Q: The target is a DUF5659 domain-containing protein from unclassified Candidatus Dependentiae.

Target sequence: MQCQYYQAIVDVPHTWFVCGILRNEDNLVFERTLETDPRILEFFVTAEQEAEFLDLMHYFISCGYLESLQKMENRLCC

Starting nanobody, numbered sequentially along the chain: QVQLVESGGGLVQAGGTLKLSCAASGSMSSMHLTAWYRQAPGKQRELVASIIIDRFIRYADSVKGRFTISKDNAENTLYLRMNSLKPEDTAVYYCKAIYIDYHGQESYWGQGTQVTVSS

Here is the predicted structure of the unmutated complex.
């Protein structure tokens, strides 16, 4: 299973909403706060789900809940 | 306090069509996630389709192209239109709604409606 890796900066007062939505959608994405900076969220998503994930992330960006979404080298194999 | 009541289930021949309804006692538009799940005998409950924040729609692979989820906020009703039904679609179908706030989340489930597809 291929896993794509993203990071974004979360607007901290809205972390509960962003994470709440993501955790209640089965099989879309696994997310967690970055160990060294809890204002940064890490996202692990399969290639099959990546398009749907990005649509949702862009929505959160348009609301001001996230910024600086970046695709990065996968630090963990899925 | 939201109550969800499913209806529209029944017995149908393979290839047939059914439309399920889920009526909410509260505002459906305030729910951040609304979804249909199903559970066949001896299997785990699985997601069938969901609407995220009235904007994004997801389907299980097994139902894509055959099922359509929709929501009517004026009628406080979530729908699932099921076309080209197969015996494998036989299950109890459940409506789910989730409200999220800064204290946590409130999950609501209906009692379920039986769908049986005969070959």

A: All structures and effects on binding here are predictions, with nothing measured in an experiment.

Q: What does I52F/I100Y do to the nanobody?

A: Predicted binding is greatly reduced. In the starting design, binder I52 touches target E25, and I100 in CDR3 rests against target W16, F17, G20 and I21. The variant cannot be placed reliably, perhaps because one or both aromatic rings are too bulky.

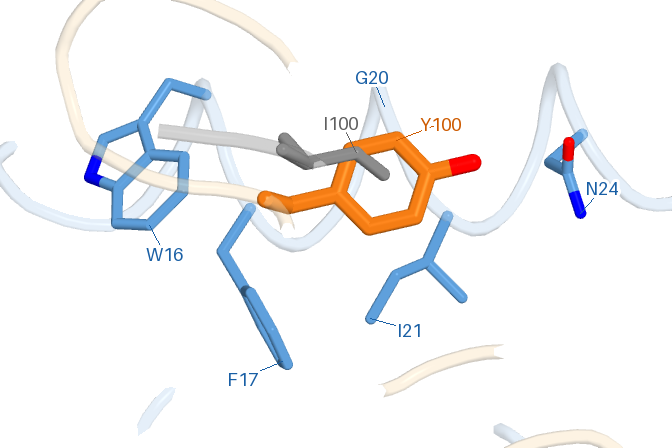
I100Y near target W16, F17, G20 and I21, with the old side chain gray, the new one orange and target residues blue. Throughout, dashed lines are the polar contacts of just the one model drawn; some don't hold up in repeat predictions, and the text doesn't count them.

Q: What about R55S/F56Q in CDR2?

A: It comes out behind the start, with an uncertain pose. Both original residues lean on target Y59, and F56 also meets target D55 and L56. Smaller polar side chains probably cover this helical surface less well.

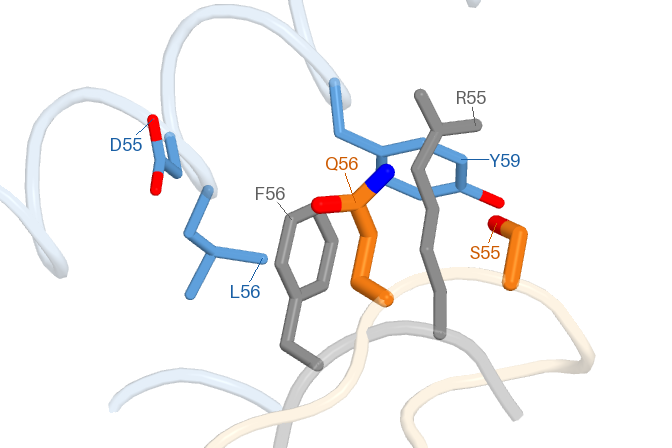
R55S/F56Q beside target D55, L56 and Y59.

Q: And L33R/I52K/R55W?

A: This falls far behind in the prediction. Binder L33 and I52 both touch target E25, so positive charges might seem suitable, but no dependable pose emerges. The long side chains may crowd that site, or tryptophan may fit poorly against target Y59.

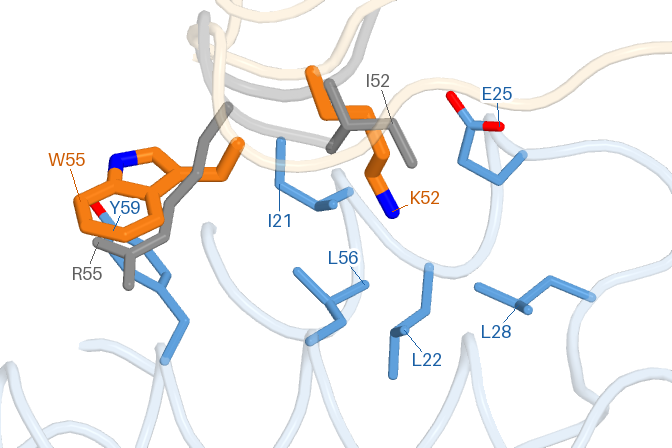
I52K/R55W laid onto the earlier pose, near target E25, L56 and Y59.

Q: How does I98L/Y102E in CDR3 fare?

A: Predicted binding is improved, making this the best design so far and the base for what follows. Binder L98 keeps the contact with target N24, and E102 the one with target W16. Elsewhere, binder L47 gains target D26 and binder R58 settles against target E25 and E52, while binder L33 loses target I21. A subtle reseating may explain the gain, but neither mutation is isolated.

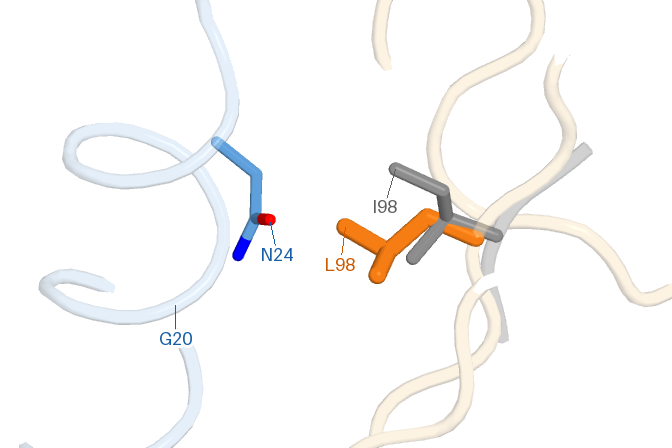
I98L beside target G20 and N24.

Q: What happens on adding H32S/L33Y/Q105L?

A: Predicted binding drops sharply, and the pose is uncertain. Beforehand, binder H32 touches target F17, and binder L33 lies against target N24 and E25. Leucine cannot make Q105's hydrogen bond to target N24, and tyrosine may be too large at 33.

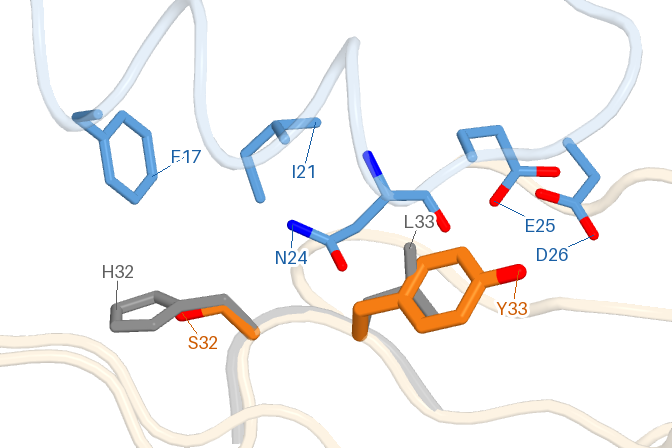
H32S/L33Y laid onto the earlier pose, near target F17, N24 and E25.

Q: And I53S/F56V/Q105S?

A: It comes out behind in the prediction. All three side chains shrink, which could thin the contact with target D55, L56 and Y59 and put target N24 beyond hydrogen-bonding reach. Without a trustworthy pose, that remains inference.

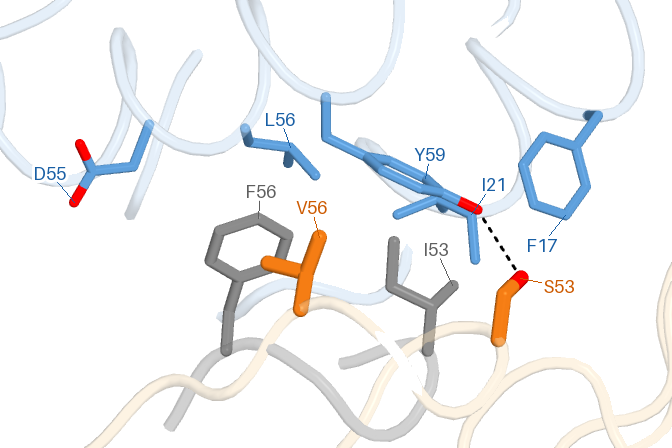
I53S/F56V near target D55, L56 and Y59.

Q: What does H32M/F56D give?

A: A large reduction in predicted binding, with no clear placement. Aspartate removes the ring lying on target L56 and Y59 and may repel target D55. Methionine's effect near target F17 cannot be separated out.

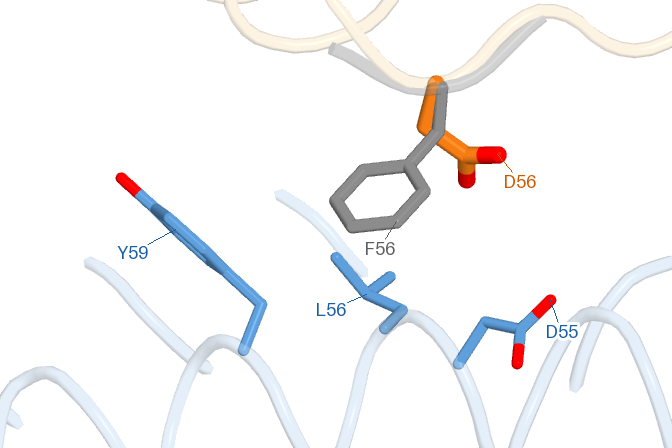
F56D laid onto the earlier pose, beside target D55, L56 and Y59.

Q: How about S50K/I53F/R58H?

A: That variant lands far behind in the prediction, its pose unresolved. Binder R58 forms salt bridges with target E25 and E52, and hydrogen bonds to target Q49 and the backbone of D26 and N27. Histidine, shorter and mostly neutral, is unlikely to sustain this network. The other mutations replace a hydrogen-bond partner of target E25 and add bulk beside target Y59.

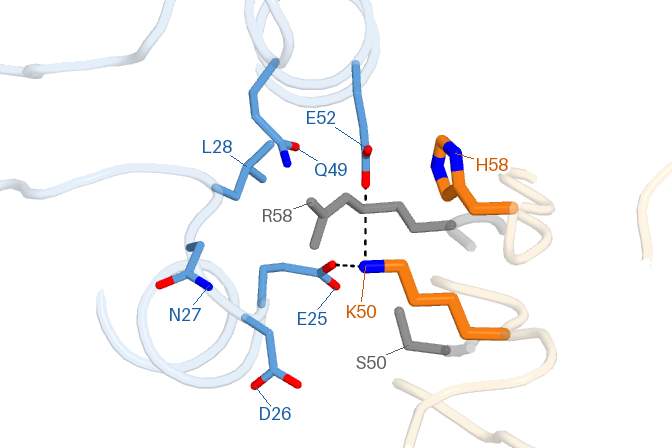
S50K/R58H near target E25, D26, Q49 and E52.

Q: And L33E/I52L/R58E?

A: Predicted binding is again much reduced. All three positions face target E25, and binder R58 also pairs with target E52. The new contacts are uncertain, but two added glutamates would plausibly be repelled by this acidic patch.

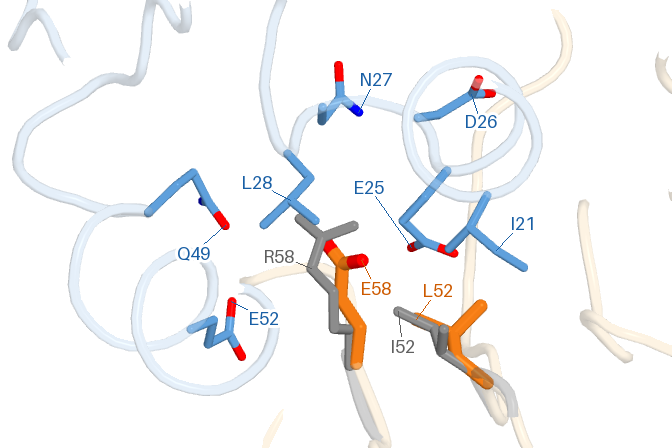
I52L/R58E laid onto the earlier pose, near target E25, D26 and E52.

Q: What if I53S/F56V is made without Q105S?

A: It still trails the best design so far, though now with a readable pose. Binder S53 hydrogen-bonds to target Y59, while V56 keeps target L56 and Y59 but loses D55. Binder R58 also loses its bond to the target N27 backbone. Gains such as a salt bridge from binder K64 to target E52 apparently do not compensate.

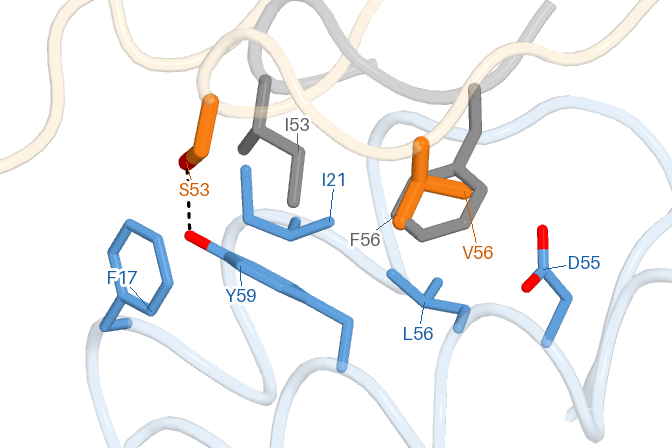
I53S/F56V with target F17, I21, D55, L56 and Y59.

Q: What comes of L33Q/E102Y/Q105E?

A: It comes out ahead in the prediction and is carried forward. Binder E105 keeps the hydrogen bond to target N24 and adds a salt bridge with target R23. Binder Q33 hydrogen-bonds to target E25 and the N24 backbone, where leucine only rested, and the restored Y102 still meets target W16. The new charge pair is a plausible contributor, though the three mutations come together.

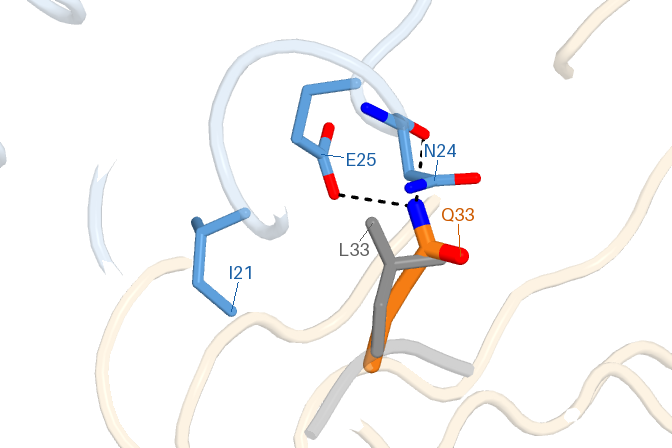
L33Q beside target I21, N24 and E25.

Q: From there, what about R55Y/F56L/R58N?

A: Predicted binding falls steeply, and no reliable pose remains. Asparagine lacks the charge for arginine's salt bridges to target E25 and E52. Both other mutations alter the surface presented to target Y59, so the cost may be shared.

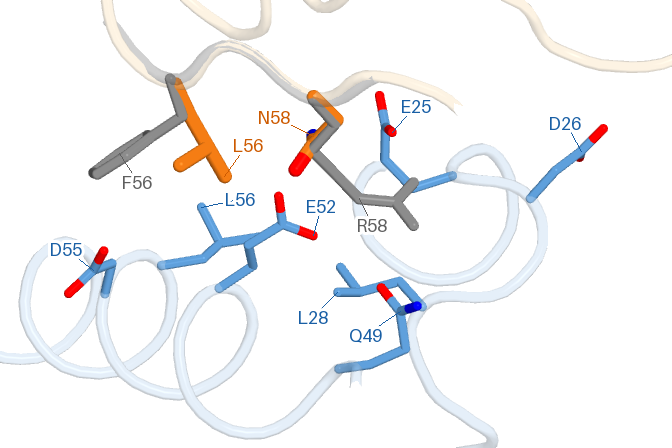
F56L/R58N laid onto the earlier pose, near target E25, E52, D55 and L56.

Q: And I53Q/I100M/Y102R?

A: Predicted binding is reduced. Binder Q53 hydrogen-bonds to target Y59, Q53 and M100 both reach target F17, and R102 stays on target W16. Binder R58 loses its hydrogen bond to target Q49, but overall the contacts do not explain the decline.

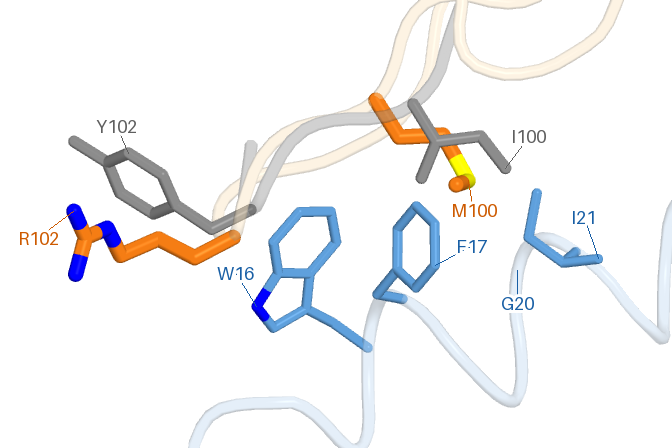
I100M/Y102R beside target W16, F17, G20 and I21.

Q: How does H32S/Q33L in CDR1 do?

A: It comes out ahead and becomes the best design so far. Binder H32 rests on target F17 and I21, which serine only grazes. Returning to L33 trades hydrogen bonds for packing against target N24 and E25, and binder R58 regains close contact with target E25. The smaller residue at 32 may ease the fit, though the contacts offer no clear reason.

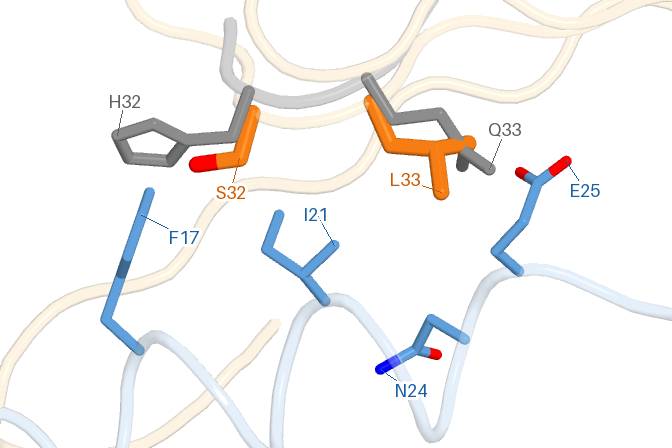
H32S/Q33L beside target F17, I21, N24 and E25.

Q: What about F56R/Y102E/S107P?

A: It is far behind in the prediction, with no settled pose. Y102E, facing target W16, appears in an earlier improved variant, so suspicion falls on the others. Arginine replaces the ring against target L56 and Y59, and proline may distort CDR3 where binder S107 just brushes target N24.

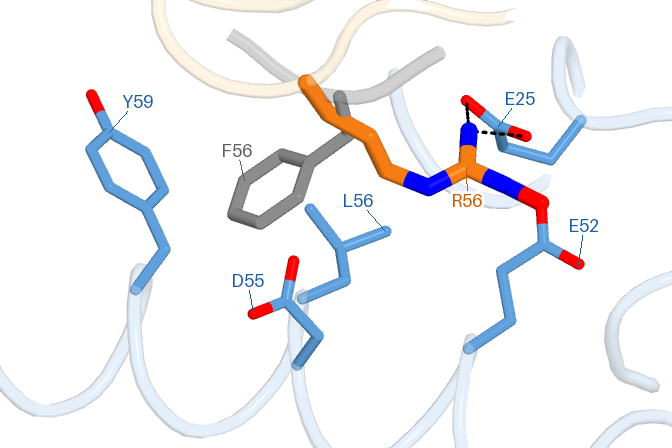
F56R near target E52, D55, L56 and Y59.

Q: And L33N/R55F/D101S?

A: Predicted binding is greatly reduced. Binder N33 hydrogen-bonds to target E25 but gives up leucine's contact with target N24, and F55 fails to hold target Y59. Binder position 101 stays marginal to target W16, while binder L47 loses target D26. The lost packing may outweigh the new bond.

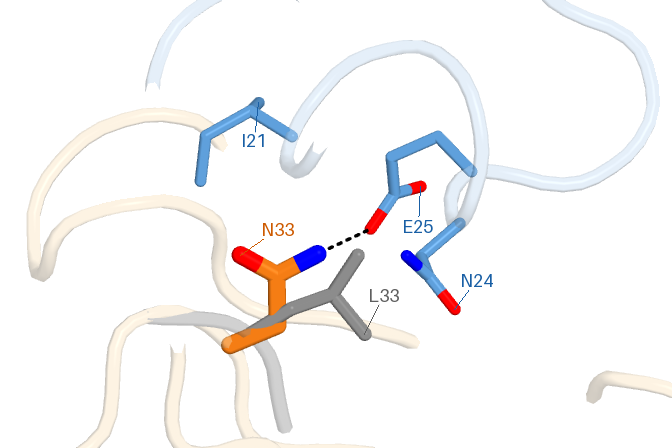
L33N beside target I21, N24 and E25.

Q: Which design is best overall?

A: The one carrying H32S/I98L/Q105E, with positions 33 and 102 back at their starting residues. It comes out far ahead of the start, with a confidently predicted interface.

Its sequence: QVQLVESGGGLVQAGGTLKLSCAASGSMSSMSLTAWYRQAPGKQRELVASIIIDRFIRYADSVKGRFTISKDNAENTLYLRMNSLKPEDTAVYYCKALYIDYHGEESYWGQGTQVTVSS

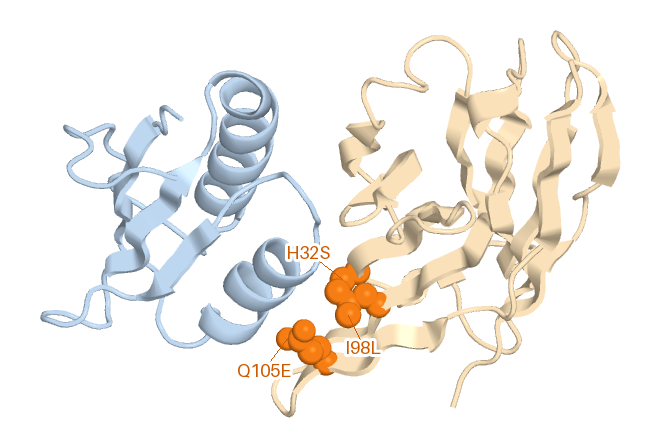
The final complex, with the target pale blue, the binder pale orange and side chains that differ from the start as orange spheres.

Q: So what does this target want from a binder?

A: The predictions favor arginine at binder 58, bridging target E25 and E52, with binder S50 and Y37 hydrogen-bonding to target E25 and D26 respectively. They favor an aromatic F56, flanked by I53 and R55, against the target helix bearing Y59, and hydrophobic I100 with Y102 around target W16. Near target N24 they favor leucines at binder 33 and 98, plus glutamate at 105 to pair with target R23. A small serine suits binder 32, and Q33 and E102 appear tolerated, though all these preferences come from combined mutations.

Variants that replace binder F56 or R58, or put charged or aromatic residues at 33 or 52, consistently fall behind in the prediction. Those changes are best avoided, as is counting on an added hydrogen bond to repay lost packing.